The target was an Immunity protein 63 domain-containing protein.

Target sequence: MMTGFVDEIEATIGRILSDRGLVLIETFDGSDSGGRKLNVAYFANSECKIQIYYWAREAETNCMIGLPDAPNEFGLLSKSKKWQFLTRFVKKPDLPLAEIAEQARLELVSFANPLEWVGDRIDRFYDVALAGMKKRYGG

Starting minibinder sequence: SEKYEDVEVTVKDKEGNVVYKAKLNLPRRNGTPIEDVEAIENDDGTLDVKVLFPGGKVQEYKYDPKTKELKQ

This is the structural model for those sequences.
């Protein structure tokens, strides 16, 4: 199976993933329950999984982290809490919500494409996210 | 798919003082879970509610605690 989404991930952020030993283990290339395009690529190393997704319903490209026992399912709509955003354990700024939202929007659009932004999320927050996942959800 | 989420919210007045805490049943965005909620009490006791979703997306509501009605 050949997908343009996985190729784009490898071309854009493959080094960031490989530097952390993250290897592609599964892909989903289909639709959500409403017939809108959904692409999910799952990467894993010995300590965690990372999913990277494009979801047409929200026009959203993003990523989530899970421990190795996280099921390979679209984490955003998962009923479990085994998938979390990489910023889950980052201290929230003490600002009005509208300002937090505008900062998030400006940061996203400052990248040439959303996968570069995903790479930035991983590059900056992977270590904090993994430590937080192990502490909060580790057995 | 779950369309609503129960969120514990700290209600503040316009000066930033905590007034009370409440659990609000708030809509998700296409099933996307809520990242954060801000609730500000107006002089008439209604709440201006802002709901943050991934990517800086915000939805705004007015909530009446007497009727439990949520309006956009």
């Amino acid at each position: 199976m050949m997908t343009g989404f996985v190729d784009e991930i490898e071309a854009t952020i493959g080094r960031i993933l490989s530097d952390r030993g993250l290897v592609l283990i599964e892909t989903f290339d289909g639709s959500d329950s409403g017939g809108r395009k959904l692409n999910v690529a799952y990467f894993a190393n010995s300590e965690c999984k990372i999913q990277i997704y494009y979801w047409a319903r929200e026009a959203e490209t993003n990523c989530m982290i899970g421990l190795p026992d996280a099921p390979n399912e679209f984490g955003l709509l998962s009923k479990s809490k085994k998938w979390q955003f990489l910023t889950r354990f980052v201290k929230k700024p003490d600002l009005p919500l509208a300002e937090i939202a505008e900062q998030a929007r400006l940061e996203l659009v400052s990248f040439a494409n959303p996968l570069e932004w995903v790479g930035d999320r991983i590059d900056r927050f992977y270590d904090v996210a993994l430590a937080g996942m192990k502490k909060r959800y580790g057995g | 798919s779950e369309k609503y989420e129960d969120v514990e919210v700290t209600v503040k007045d316009k000066e930033g003082n905590v007034v009370y805490k409440a659990k609000l049943n708030l809509p998700r965005r296409n099933g996307t879970p809520i990242e954060d909620v801000e609730a500000i009490e107006n002089d008439d006791g209604t709440l201006d509610v802002k709901v943050l979703f991934p990517g800086g997306k915000v939805q705004e509501y007015k909530y009446d605690p007497k009727t439990k009605e949520l309006k956009q």

All structures and effects on binding described here were computed, and none has been tested by experiment.

## Candidate 1: L52F and V58F

Swapping L52F on binder strand 4 and V58F on strand 5 ranked far worse than the start. L52 had rested against target L97 and A101, while V58 only grazed A101. The variant could not be placed reliably. The rings may have been too bulky, but this pair did not separate their effects.

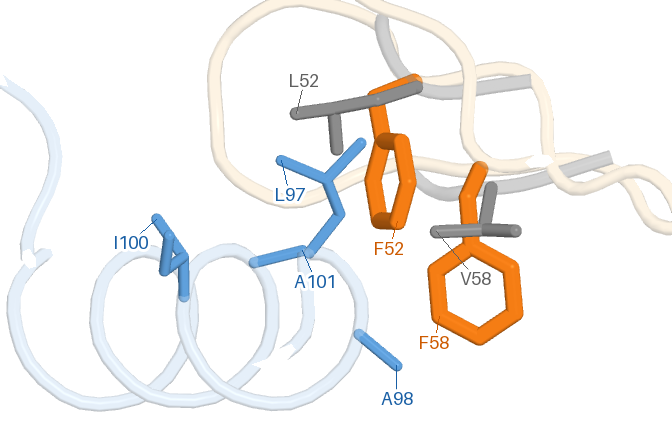
L52F and V58F near target L97, A98, I100 and A101, with old side chains gray, new ones orange and target residues blue. Here and below, any dashes link polar atoms that lie close in one sampled model; the text counts only contacts that most of the models share.

## Candidate 2: L52P

L52P also ranked far worse than the start. No dependable binding geometry emerged. Proline lacks leucine's reach toward target L97 and A101 and cannot donate a backbone hydrogen bond, so both packing and strand 4 may have suffered.

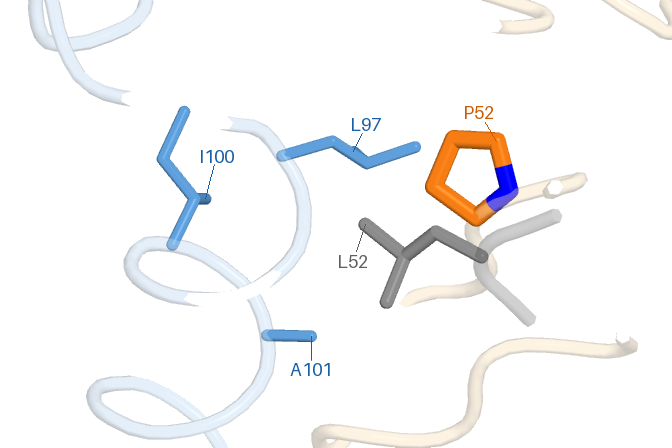
L52P beside target L97, I100 and A101.

## Candidate 3: T32L

The loop swap T32L ranked worse than the start. Threonine had lain against target L76, whereas with leucine the binder's placement was uncertain. A hydrophobic neighbor might seem to suit leucine, but the loop perhaps needed threonine's compact shape or hydroxyl.

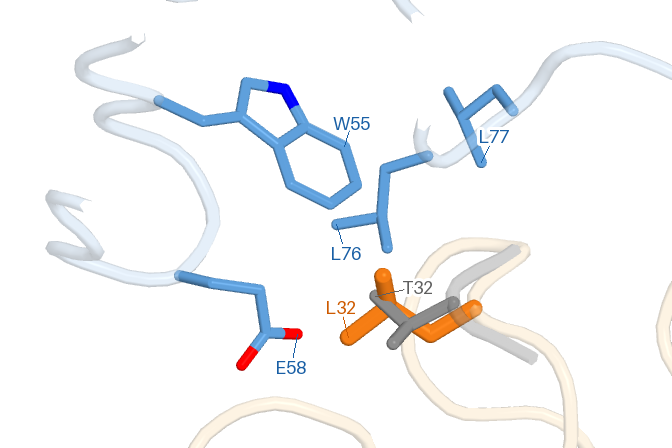
T32L near target W55, E58, L76 and L77.

## Candidate 4: N30S

With N30S in the same loop, the design ranked far worse. Asparagine had hydrogen-bonded to target R57 and E58 and leaned against R57. The serine variant gave no trustworthy complex, possibly because its shorter side chain could not span those partners.

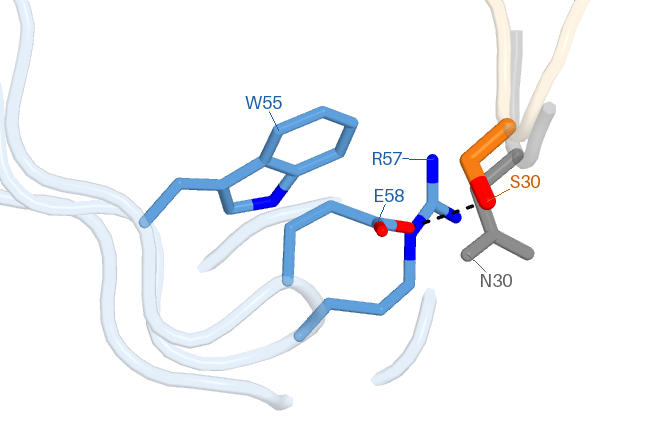
N30S beside target W55, R57 and E58.

## Candidate 5: K50M

K50M, on strand 4, ranked better and became the current lead. Lysine had contacted target A98, while methionine covered L97 as well. An uncharged, oily side chain probably suited this nonpolar helical surface better. Elsewhere, binder K57 traded its salt bridge with target E58 for packing against it.

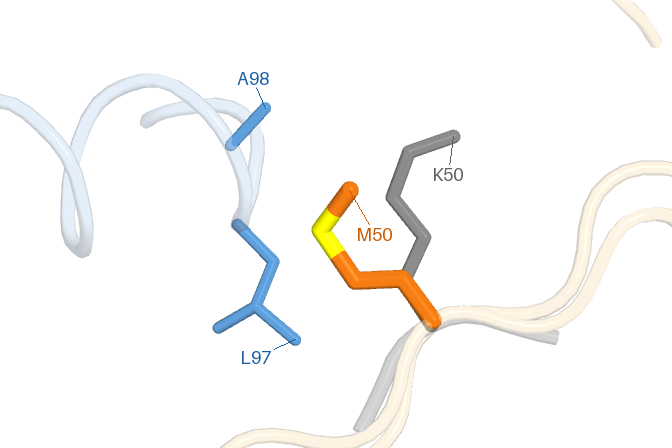
K50M against target L97 and A98.

## Candidate 6: R29K and M50L

Together, R29K in the loop and M50L on strand 4 ranked better, and both were carried forward. K29 kept arginine's packing and salt bridge with target E58, and L50 kept methionine's contacts with target L97 and A98. The visible difference was at binder K57, which exchanged packing against target E58 for salt bridges with E58 and E60. That charge pairing may have helped, though neither swap could be credited alone.

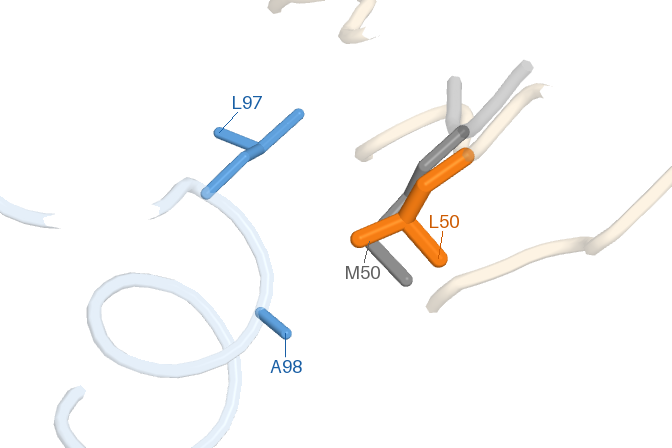
M50L against target L97 and A98.

## Candidate 7: Q59R

Q59R, on strand 5, ranked far worse than the current lead. Neither side chain touched the target consistently, but binder K57 lost its salt bridge with target E58. The added positive charge may have disturbed this nearby lysine.

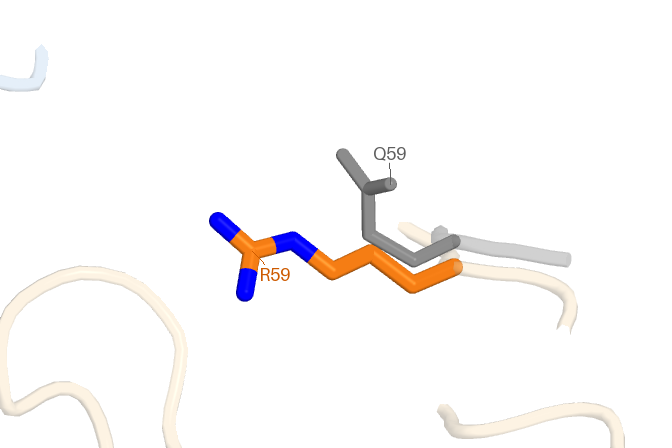
Q59R, with no target residue close enough to draw.

## Candidate 8: N30T

A far worse ranking followed the loop swap N30T. In the current lead, N30 nestled against target W55, R57 and E58 and hydrogen-bonded to E58. Threonine left the complex unresolved. Its failure, like serine's, suggested that a short hydroxyl side chain could not replace asparagine's amide.

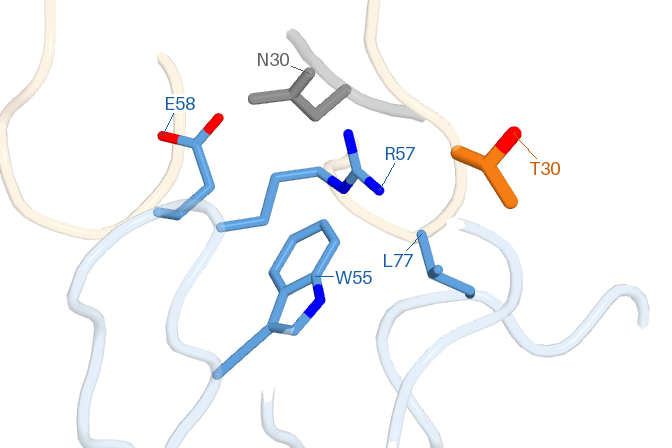
N30T laid onto the earlier design's pose, near target W55, R57, E58 and L77.

## Candidate 9: V37I

On strand 3, V37I ranked far worse. Valine had merely brushed target L97, and the isoleucine variant had no reliable placement. The contacts did not explain why an extra carbon cost so much.

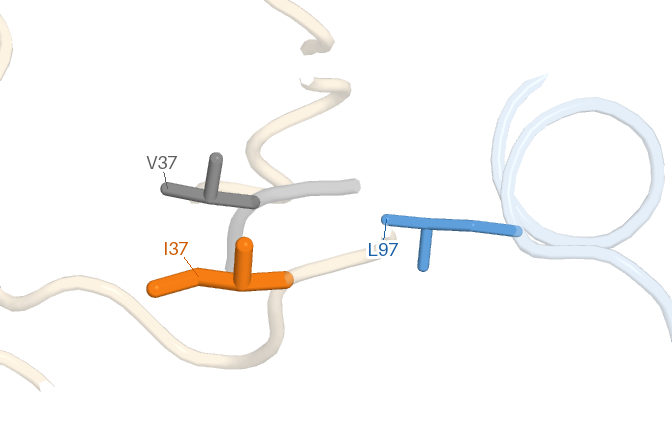
V37I near target L97.

## Candidate 10: D36E and E38R

The strand 3 pair D36E and E38R ranked far worse. D36 had formed a salt bridge with target K92, E38 had hydrogen-bonded to the backbone of target L97, and both had packed against L97. The new contacts were too uncertain to read. Lengthening one acid or reversing the other's charge could have upset this arrangement.

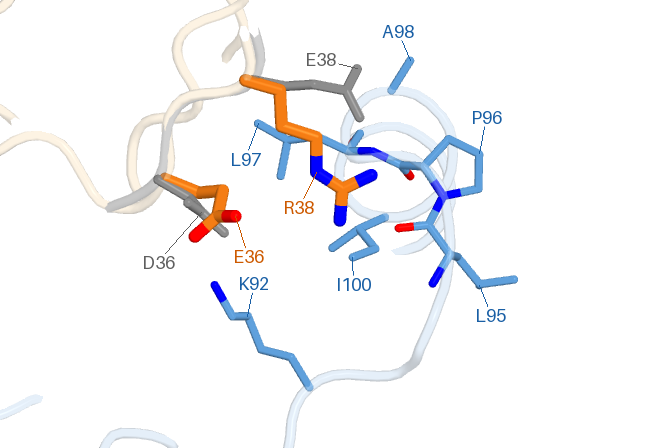
D36E and E38R laid onto the earlier design's pose, near target K92, P96 and L97.

## Candidate 11: L52F

Alone, L52F ranked far worse than the current lead. Leucine's fit against target L97 and A101 gave way to an ill-defined complex. Phenylalanine was therefore harmful even without V58F, suggesting that shape mattered here as well as hydrophobicity.

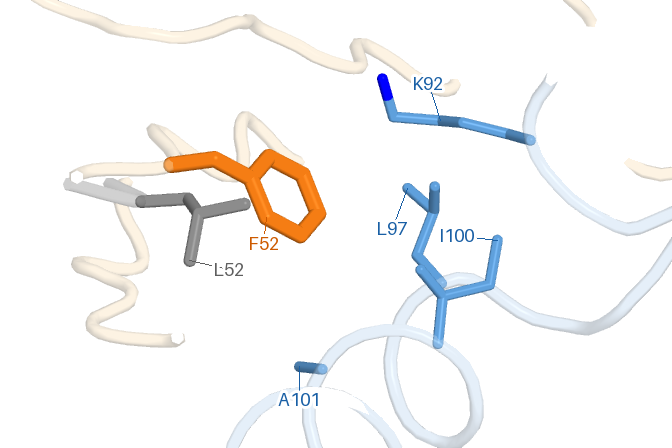
L52F near target K92, L97, I100 and A101.

## Candidate 12: P54D

The design with P54D, at the end of strand 4, ranked far worse. Proline had sat against target F85, which aspartate scarcely reached; a carboxylate was probably a poor partner for that ring. The binder shifted, gaining contacts that included E38 with target P96, but its K29, N30 and L52 lost their packing against target E58, R57 and A101, respectively.

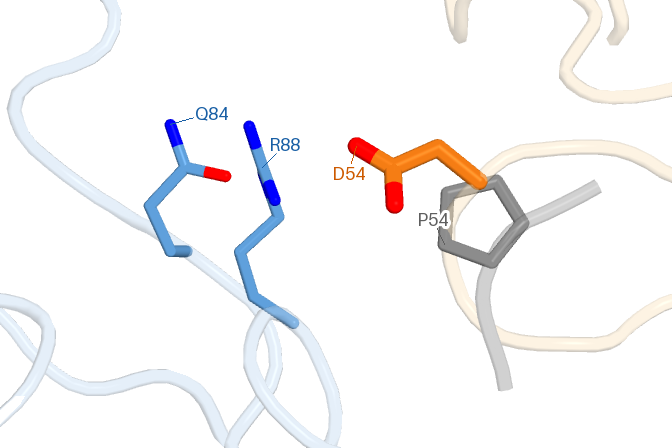
P54D near target Q84 and R88, with the old binder laid onto the new pose.

## Candidate 13: G55M

G55M, in the loop after strand 4, ranked better and joined the current lead. Glycine had only skimmed target R105 and L108. Methionine reached target E60 and N62 on a strand and the helical residues L108 and W117. Its long, flexible side chain apparently filled unused space and buried nonpolar surface.

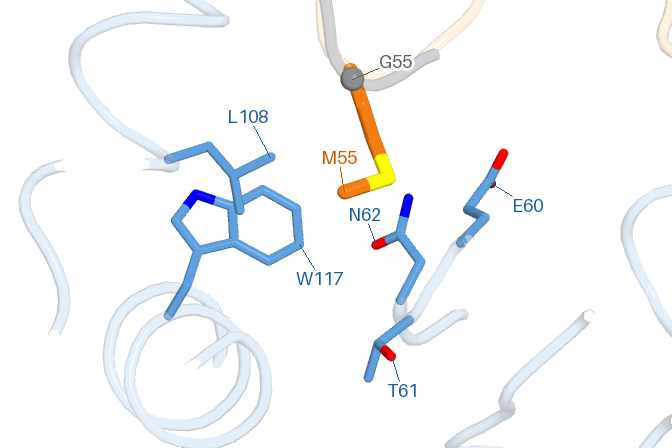
G55M among target E60, T61, N62, L108 and W117.

## Candidate 14: E38R and P54I

Combining E38R on strand 3 with P54I on strand 4 ranked far worse. The swaps replaced the glutamate bonded to target L97's backbone and the proline resting on target F85, and no credible arrangement resulted. E38R had now appeared in two losing pairs, but neither isolated it.

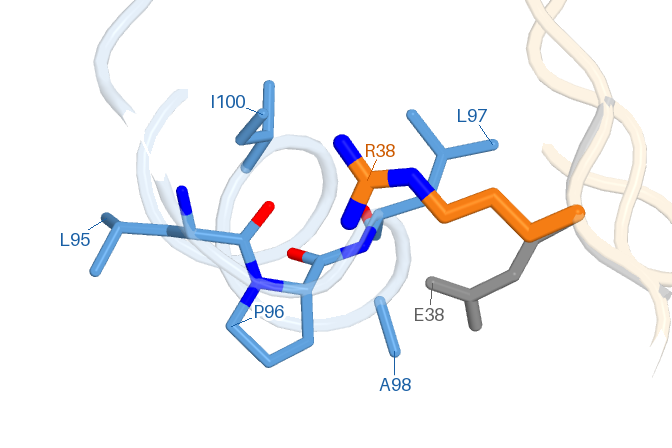
E38R laid onto the earlier design's pose, near target P96, L97 and A98.

## Candidate 15: E38K

E38K by itself ranked far worse. The binder's position became uncertain. Glutamate can accept a hydrogen bond from a backbone NH and lysine cannot, so losing the link to target L97 was a plausible cause.

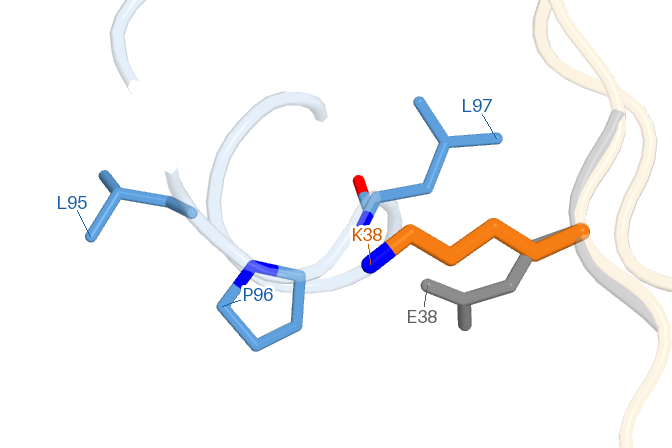
E38K laid onto the earlier design's pose, beside target L95, P96 and L97.

## Candidate 16: E38W

The ranking was again far worse with E38W. Tryptophan lay against target K92, L97 and I100 but lacked the hydrogen bond to L97's backbone. The binder moved, bringing its E35 against target F85 and I40 against target L97, while K29 lost its packing and salt bridge with target E58. The added packing apparently could not repay the lost polar interactions.

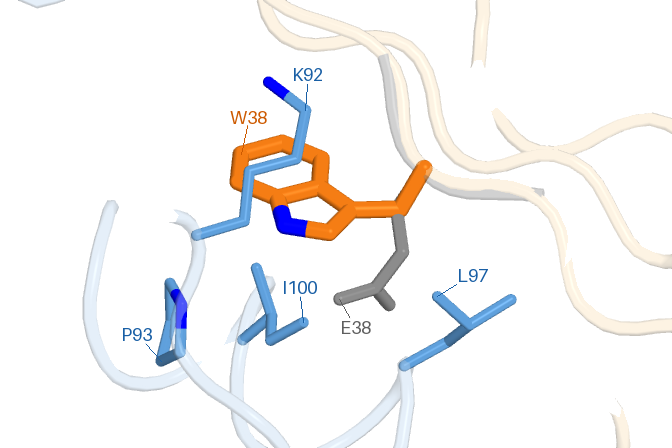
E38W near target K92, P93, L97 and I100, with the old binder laid onto the new pose.

## Candidate 17: L50E and V58E

L50E on strand 4 plus V58E on strand 5 ranked far worse. L50 had covered target L97 and A98, and V58 had lightly touched target A101. The variant had no well-defined interface. Charges probably suited this nonpolar patch poorly, though either swap could have been responsible.

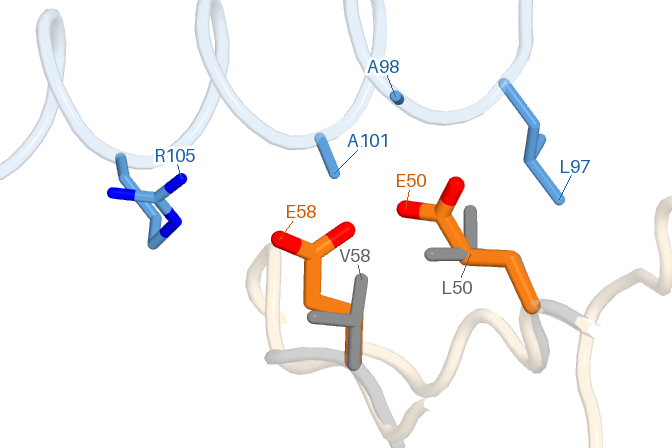
L50E and V58E laid onto the earlier design's pose, near target L97, A98, A101 and R105.

## Candidate 18: L52S

L52S, on strand 4, ranked far worse. Serine still met target L97 but no longer A101, and binder K29, N30 and M55 lost packing against target E58, R57 and N62, respectively. Alongside proline and phenylalanine, this suggested that leucine's particular size and shape helped seat the wider interface.

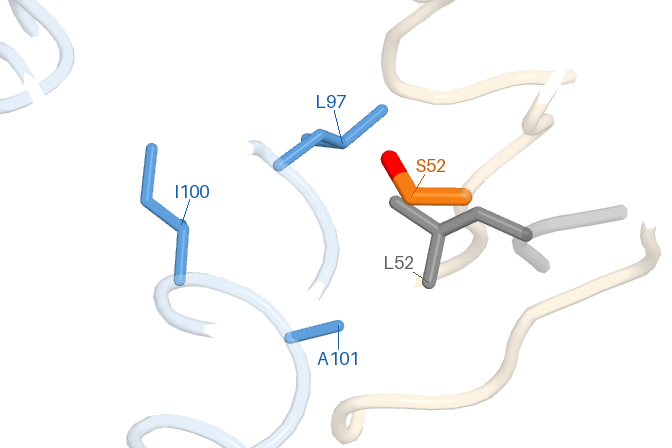
L52S beside target L97, I100 and A101.

## What the predictions favor

Candidate 13 was the best design overall. It carried R29K, K50L (by way of methionine) and G55M, and ranked far better than the start, with a confidently predicted interface.

Final sequence: SEKYEDVEVTVKDKEGNVVYKAKLNLPRKNGTPIEDVEAIENDDGTLDVLVLFPMGKVQEYKYDPKTKELKQ

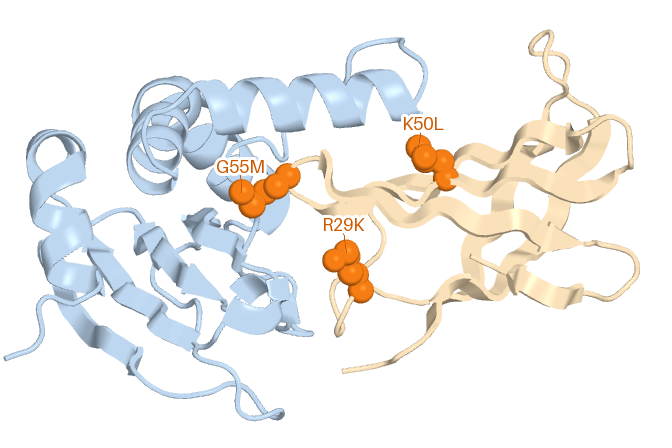
The final complex, with the target pale blue, the binder pale orange and the side chains changed by R29K, K50L and G55M as orange spheres.

The predictions favor well-fitted nonpolar side chains along binder strand 4 and the following loop: leucine or methionine at 50 for target L97 and A98, leucine at 52 for target L97 and A101, proline at 54 for target F85, and methionine at 55 reaching target L108 and W117.

Around these, they favor precise polar partners. Positive binder residues at 29 and 57 pair with target E58, with K57 also reaching target E60, and binder N30 offers an amide beside target R57 and E58. Acids at binder 36 and 38 engage target K92 and the L97 backbone, respectively.

For predicted binding, avoid serine or threonine at binder position 30, lysine or tryptophan at 38, phenylalanine, proline or serine at 52, aspartate at 54, and probably charge at 50. T32L, V37I and Q59R also lost ground, so a position with little target contact is not necessarily free to change.